Mutations in a minibinder against gluconolactonase

The target was gluconolactonase, an enzyme that hydrolyses gluconolactone, and the sequence used here may represent just one domain. Its binding site consisted largely of strands bearing hydrophobic side chains, bordered by loops that offered backbone groups for hydrogen bonding.

Target sequence: MQATCQGKLRQNGPWRFRTAVRPDGRTLVCAESWAKRLTSFDVAADGKLSNRRVWADLVGPPDGICFDTEGAIWYADVPNACCRRVREGGELLDEVKLDRGAFACMLGGPDRTTLYVTAAKWFGMDKMDQMGGTGQVLSVEVETAGAGWPHG

The starting binder, 83 residues long: SEEEIKKIFKNMSPEDLLKFLITMVMIKGPAIVLVDMKTGKKVKVSTKENLKWLKKAIKEEAKKTIPDDPELMKEIEELLKEV

Predicted complex (target, then binder):
């Protein structure tokens, strides 16, 4: 998975689920799965990205991510079957262990304190066709509410 | 139920709605099951009726939270066809 964090605020292509924007609209973070890294950019008023830097080094490959109201990031980890909440720099704050690979995590529900995880059995990149019939949407309550989009 | 499905997307950001859709397409299978990890309660989302309600709930929440962006709404509509 080698989606690059470039260009506009709304990253084009199928890999945009690996990006998140801080609620103030001024920071975008992109998950670089192979590098096991979250990379951040400043976001200008016109949406242009600059000042690329490491937001966190991780212990596993991140996939779908989201911010919460404390500025931490939940990231999904497909091969290690979990979602992890980290602060800038990579300190682990919380972990939800699963019985299958996590592809993305999103905070929703009435108070935005429900972590929803799109998940499926993972048998390796060379066996992706074996995921059929294993898909689940999982939910778990967490303490810190999700951050909304900058305008909403 | 329809109410349980609607709760999933309530207050979800537009980006999170899109992430949900993209990854649901990626994890495709003949049956997608919603599992409440605390209680173990399971709802088969991929049934025709539940999938109808899921798609309706996603569209309604997207209209509330996305700025007027016809291209983004078009992307959401196209992804819903693949679910």
């Amino acid at each position: 998975m080698q989606a690059t964090c470039q260009g506009k605020l709304r990253q084009n292509g199928p890999w945009r689920f690996r990006t998140a924007v801080r609620p103030d609209g001024r920071t975008l973070v992109c998950a670089e799965s192979w590098a096991k890294r979250l990379t951040s950019f400043d976001v200008a008023a016109d949406g242009k990205l600059s000042n690329r830097r490491v937001w966190a080094d991780l212990v596993g490959p991140p996939d779908g991510i989201c911010f919460d109201t404390e500025g931490a990031i939940w990231y999904a980890d497909v091969p290690n079957a979990c979602c992890r909440r980290v602060r800038e720099g990579g300190e682990l704050l919380d972990e939800v262990k699963l019985d299958r690979g996590a592809f993305a995590c999103m905070l929703g529900g009435p108070d935005r304190t429900t972590l929803y995880v799109t998940a499926a059995k993972w048998f390796g990149m060379d066996k992706m066709d074996q995921m059929g019939g294993t898909g689940q949407v999982l939910s778990v309550e967490v303490e810190t509410a999700g951050a909304g989009w900058p305008h909403g | 139920s329809e109410e349980e499905i609607k709760k999933i997307f309530k207050n979800m950001s537009p980006e999170d709605l899109l992430k949900f859709l993209i990854t649901m397409v990626m994890i495709k299978g003949p049956a997608i099951v919603l599992v409440d990890m605390k209680t173990g309660k399971k709802v088969k989302v991929s049934t025709k009726e539940n999938l109808k309600w899921l798609k309706k709930a996603i569209k309604e929440e997207a209209k509330k939270t996305i700025p007027d962006d016809p291209e983004l709404m078009k992307e959401i509509e196209e992804l819903l066809k693949e679910v």

All structures and effects on binding came from a computer model, and none was measured. Each mutant was made from the working design, meaning the best binder up to that point. Target residues are labelled as such, and all others belong to the binder.

With histidine in place of Met24, serine in place of Gly29 and serine in place of Met37, the binder was predicted to bind far more weakly. It could not be placed reliably on the target. Met37 had lain against target Val96, Leu98, Leu138 and Ser139, while the other two residues had only grazed the surface, but the loss could not be assigned to any one mutation.

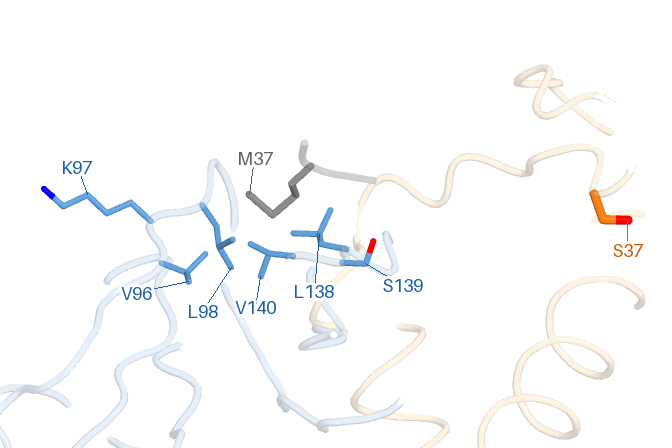
Serine (orange) in place of Met37 (gray), overlaid on the earlier pose near target Val96, Leu98 and Leu138 (blue). In every panel, a dashed line is a polar contact in that particular model; the discussion ignores those that don't recur across predictions.

The binder was altered with valine in place of Pro30, glutamate in place of Leu34 and isoleucine in place of Val35. Its predicted grip stayed about the same. Position 34 lost its packing against target Val137, and the strand's backbone hydrogen bonds shifted, with Val30 now bonding to target Gly135 and Ala31 to target Val137. The new pairing may have offset the lost contacts.

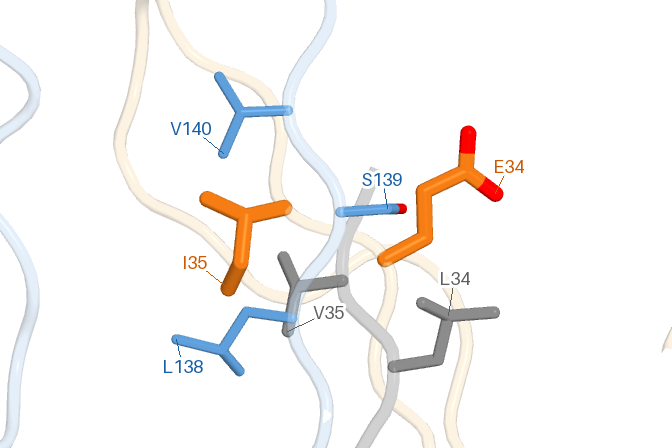
Isoleucine in place of Val35 and glutamate in place of Leu34 near target Leu138 and Ser139, with the old binder overlaid on the new pose.

The prediction for methionine in place of Phe20 was essentially no change. The ring, on the second helix, had touched target Met106, Thr118 and Val137, whereas methionine met target Met106 and Tyr116. Another hydrophobic side chain could apparently serve here.

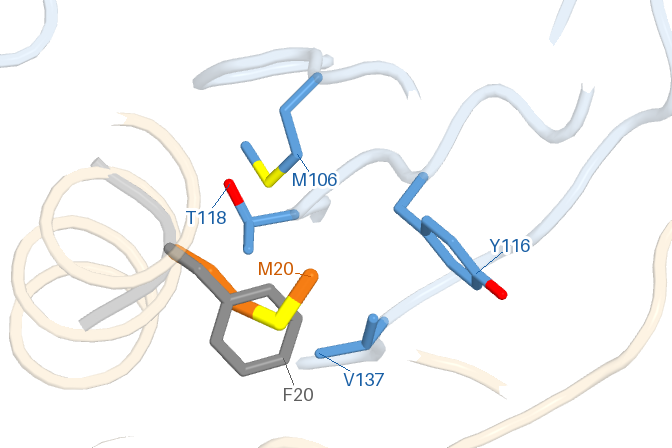
Methionine in place of Phe20, near target Met106, Tyr116, Thr118 and Val137.

Introducing glycine in place of Ile27 lowered predicted binding sharply. Isoleucine had nestled against target Phe103, Ala119, Ala120 and Gly135, and without it the model found no dependable arrangement. Glycine has no side chain and tends to destabilize helices, so both packing and local structure may have suffered.

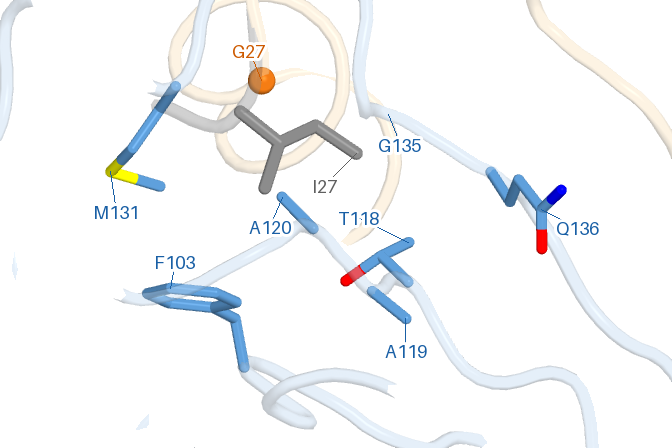
Glycine in place of Ile27, near target Phe103, Ala119, Ala120 and Gly135.

With leucine in place of Met12, the binder was expected to bind about as strongly as before. This loop residue traded target Tyr116 for target Met106, which Lys19 stopped touching, in a seemingly even exchange. The starting binder remained the working design.

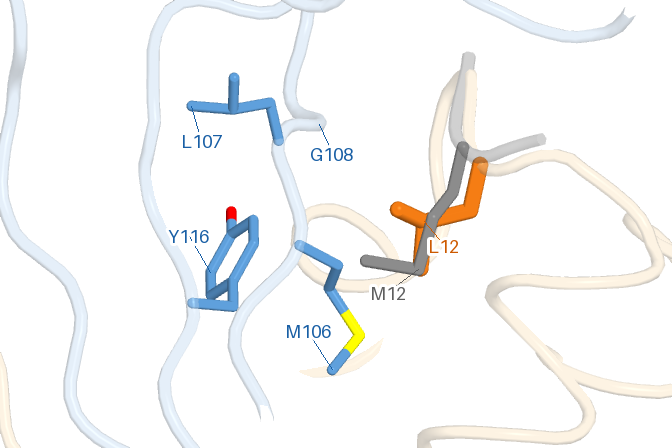
Leucine in place of Met12, near target Met106 and Tyr116.

The next mutant carried leucine in place of Pro14, leucine in place of Ile32 and threonine in place of Val33. Its predicted grip tightened greatly, and it became the working design. Position 14 moved from target Trp149 to target Pro150, which Thr65 now also touched. Position 32 moved from target Gln136 to target Gly135 and Val137, and Thr33 kept the backbone bonds to those two residues. Val35 gained a hydrogen bond to target Ser139, while Glu75 lost its salt bridge to target Arg16. Better packing at helix and strand was a plausible cause, though no mutation was tested alone.

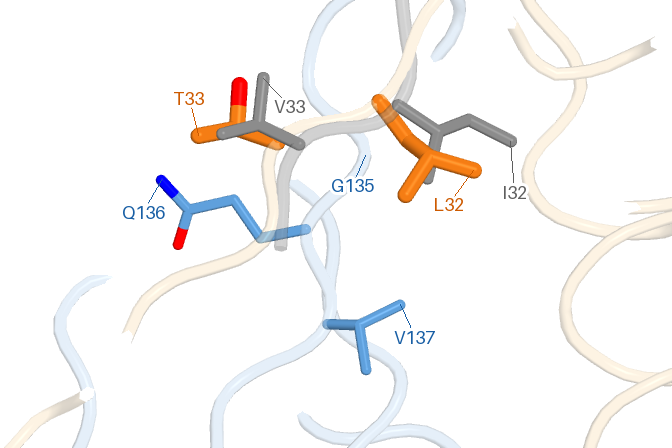
Threonine in place of Val33 and leucine in place of Ile32, beside target Gly135, Gln136 and Val137.

For proline in place of Asp16, isoleucine in place of Lys38 and lysine in place of Ile66, the prediction was a large loss. No trustworthy complex emerged. Asp16 had rested against target Met106, while the other two positions were peripheral. Proline lacks the backbone hydrogen a helix uses, making it a likely but unproven culprit.

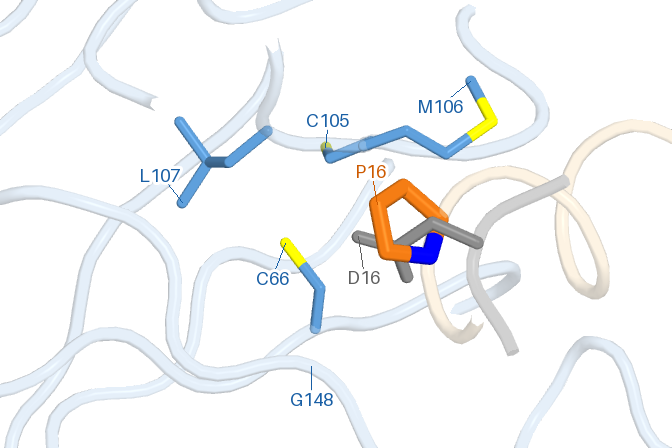
Proline in place of Asp16, overlaid on the earlier pose near target Cys105, Met106 and Leu107.

Introducing phenylalanine in place of Asn50 raised predicted binding, and the mutation joined the working design. Asparagine, on the third helix, had made no lasting contact. The ring reached target Val137, and Phe20 gained contact with target Tyr116. The larger, nonpolar side chain probably helped bury this hydrophobic patch.

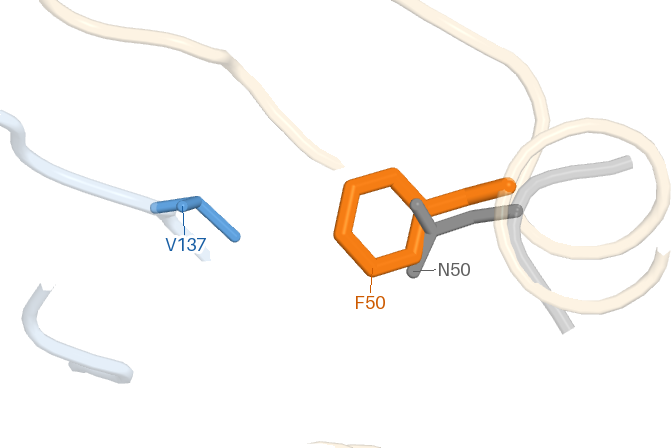
Phenylalanine in place of Asn50, beside target Val137.

With phenylalanine in place of Leu14, tyrosine in place of Leu34 and lysine in place of Glu71, modelled binding was far weaker. Tyr34 kept contact with target Val137 and added a hydrogen bond to target Ser139. However, position 14 left target Pro150, and Glu15 and Val35 lost hydrogen bonds. Those losses may have outweighed the new bond.

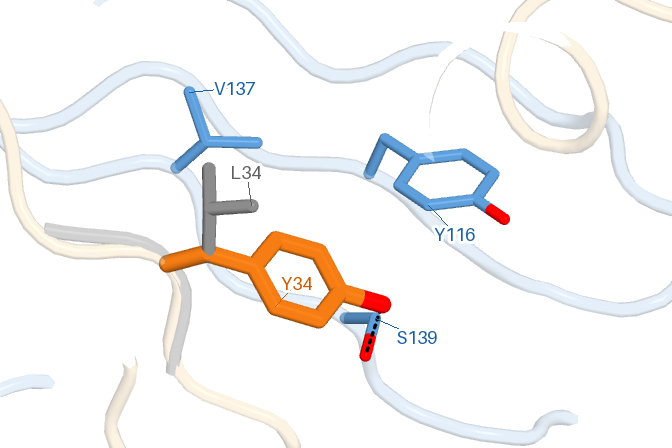
Tyrosine in place of Leu34, near target Tyr116, Val137 and Ser139.

The binder was then given glutamate in place of Leu34 on its own. Its predicted grip loosened greatly. Leucine had pressed against target Val137, which glutamate only brushed, suggesting that a charge was a poor substitute beside this nonpolar residue. The earlier mutant containing Glu34 had held level, perhaps because its different neighbours allowed another strand pairing.

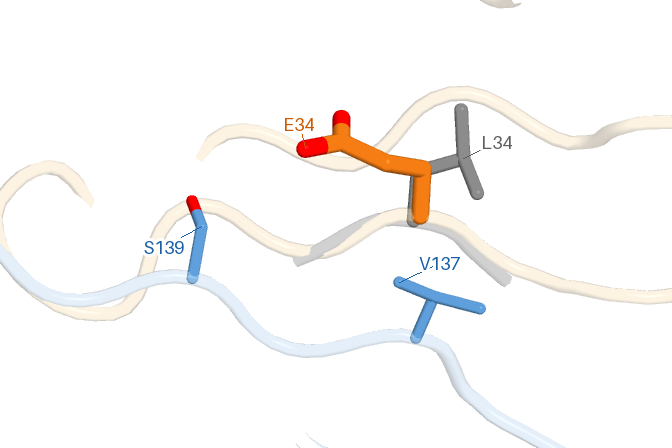
Glutamate in place of Leu34, near target Val137 and Ser139.

The computed result for asparagine in place of Lys19 was little change. The shorter residue kept contact with target Phe17 but lost target Met106 and the hydrogen bonds to the backbone of target Thr19 and Ile65. Those bonds may have contributed little overall, since polar groups must shed water to form them.

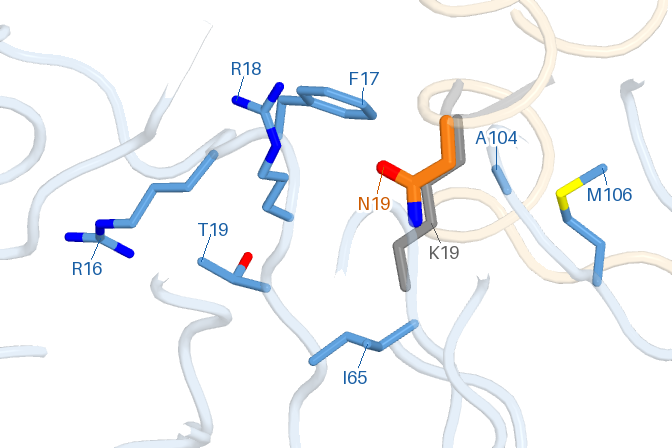
Asparagine in place of Lys19, near target Phe17, Thr19, Ile65 and Met106.

Introducing tryptophan in place of Asn11, tyrosine in place of Lys19 and leucine in place of Met37 lowered predicted binding steeply. Trp11 lost asparagine's hydrogen bonds to the backbone of target Gly109 and Pro110. Tyr19 exchanged hydrogen bonds for broader packing, and Leu37 no longer reached target Val96 or Leu98. Extra bulk may have disturbed the fit, but the individual effects were unresolved.

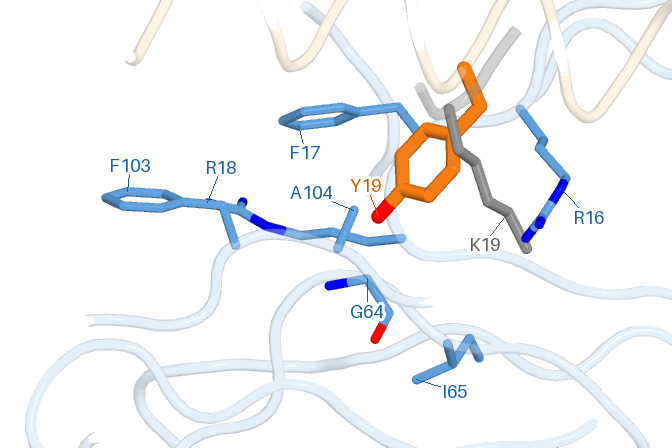
Tyrosine in place of Lys19, near target Arg16, Phe17, Gly64 and Ala104.

Another mutant had arginine in place of Ile22, tyrosine in place of Lys64 and tryptophan in place of Leu72. Its modelled grip was much looser. Arg22 still touched target Phe17, Tyr64 reached target His151, and position 72 moved from target Trp15 to target Leu9 and Arg10. Ser13 and Leu14 lost some packing, but the contacts did not clearly explain so large a drop.

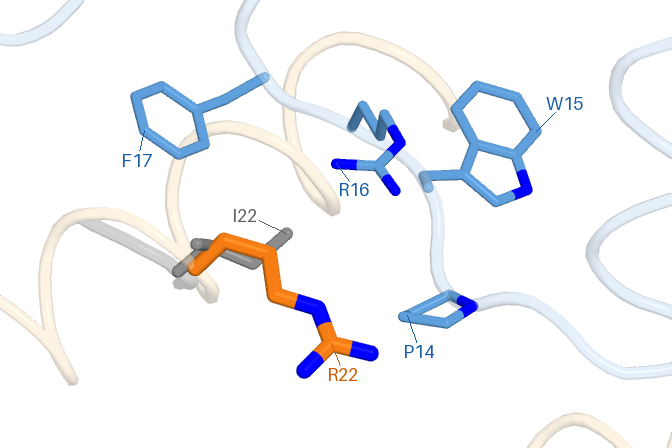
Arginine in place of Ile22, near target Pro14, Trp15, Arg16 and Phe17.

The prediction for tyrosine in place of Glu15 was a loss. Glutamate's side chain had hydrogen-bonded to the backbone of target Val21, and its backbone to that of target Trp149. Tyrosine still touched the latter but made neither bond, suggesting that a bulky ring could not replace this polar anchor.

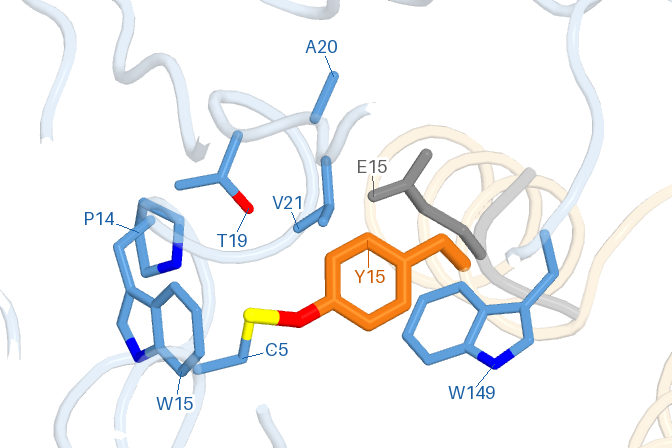
Tyrosine in place of Glu15, near target Ala20, Val21 and Trp149.

With alanine in place of Ser13, valine in place of Phe20 and arginine in place of Lys38, the binder was predicted to bind about as well as before. Ala13 kept contact with target Gly148 and Trp149, and Arg38 stayed peripheral. Val20 retained only target Met106, but Ile8 reached target Val137 and Leu14 gained a backbone bond to target Pro150, possibly compensating.

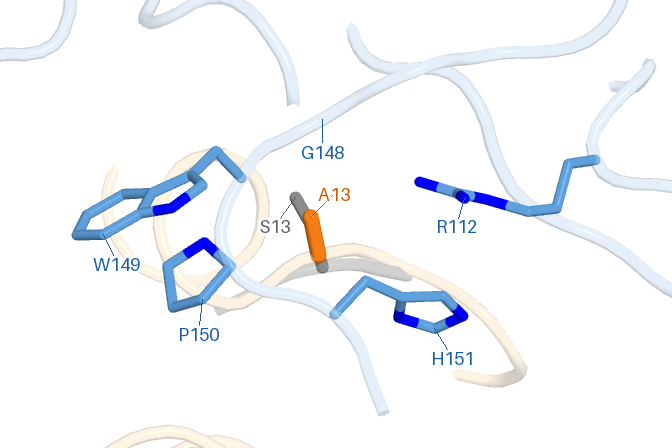
Alanine in place of Ser13, near target Gly148 and Trp149.

Introducing leucine in place of Asn11, glycine in place of Val35 and aspartate in place of Glu75 lowered predicted binding. Leucine could not make asparagine's side-chain hydrogen bonds to target Gly109 and Pro110. Gly35 kept its backbone bonds but lost the packing against target Gln136 and Leu138. Either change could have mattered, while position 75 remained marginal.

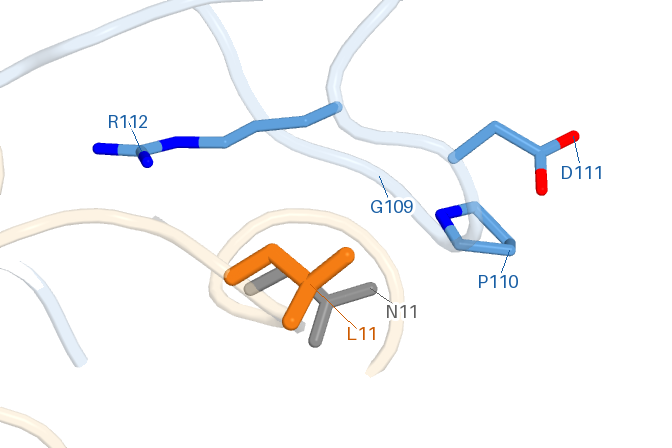
Leucine in place of Asn11, beside target Gly109, Pro110, Asp111 and Arg112.

The binder was altered with lysine in place of Leu34, serine in place of Asp36 and tyrosine in place of Phe50. Its predicted grip weakened greatly, and its placement became uncertain. Leu34 and Phe50 had both covered target Val137, so added polarity there was a possible cause.

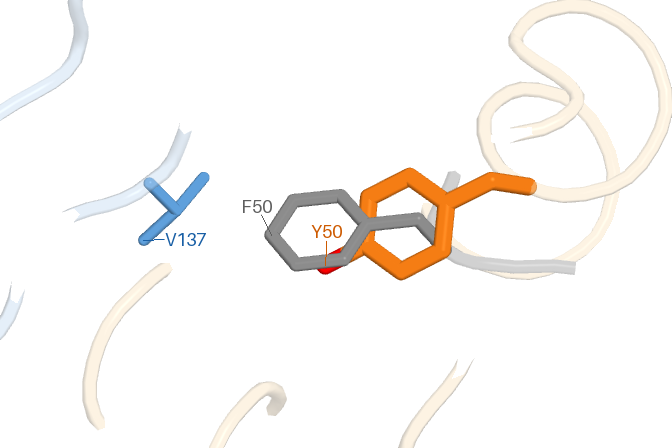
Tyrosine in place of Phe50, overlaid on the earlier pose beside target Val137.

For arginine in place of Met37, the prediction was no appreciable change. Arginine lost contact with target Val96 and Leu98 but kept target Leu138 and Val140, along with the backbone bond to target Ser139. A new hydrogen bond to the backbone of target Lys97 may have made up the difference. The mutation was not carried forward.

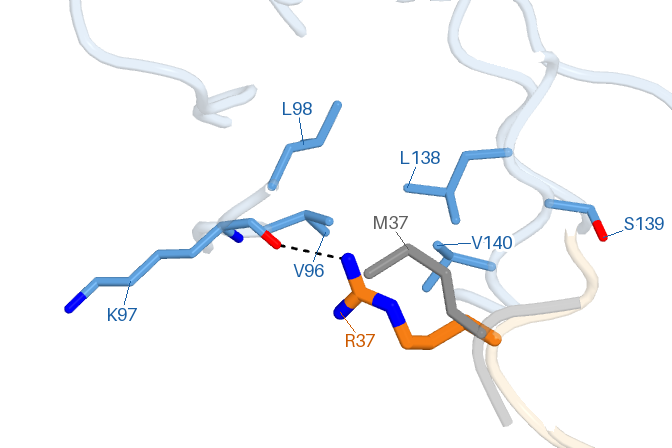
Arginine in place of Met37, near target Lys97, Leu138, Ser139 and Val140.

The best design overall carried leucine in place of Pro14, leucine in place of Ile32, threonine in place of Val33 and phenylalanine in place of Asn50. It was predicted to bind far better than the starting binder, with a confidently modelled interface.

Its sequence: SEEEIKKIFKNMSLEDLLKFLITMVMIKGPALTLVDMKTGKKVKVSTKEFLKWLKKAIKEEAKKTIPDDPELMKEIEELLKEV

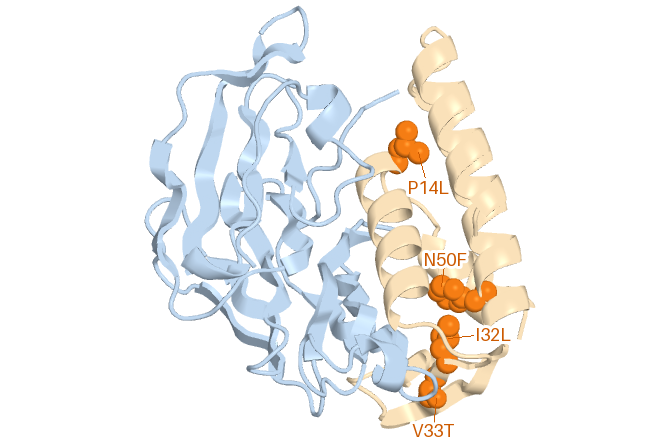
The final complex, with the target pale blue, the binder pale orange and the side chains that differ from the start as orange spheres.

Taken together, the predictions favored a helix lying across target Phe17, Phe103 and Met106, plus a strand paired with target Gly135, Val137 and Ser139. They favored hydrophobic side chains at Ile27 and at Leu34 and Phe50, which shared target Val137. Leu14, Leu32 and Thr33 were favored as a set. Among polar residues, the predictions preferred Glu15 and, less certainly, Asn11, both bonding to the target's backbone. Positions 12 and 20 tolerated other hydrophobic residues, position 19 asparagine and position 37 arginine. The predictions argued against glycine at 27, tyrosine at 15 and, with this strand pairing, a charge at 34. Proline at 16 and glycine at 35 also looked unfavorable, though they were tested only alongside other mutations.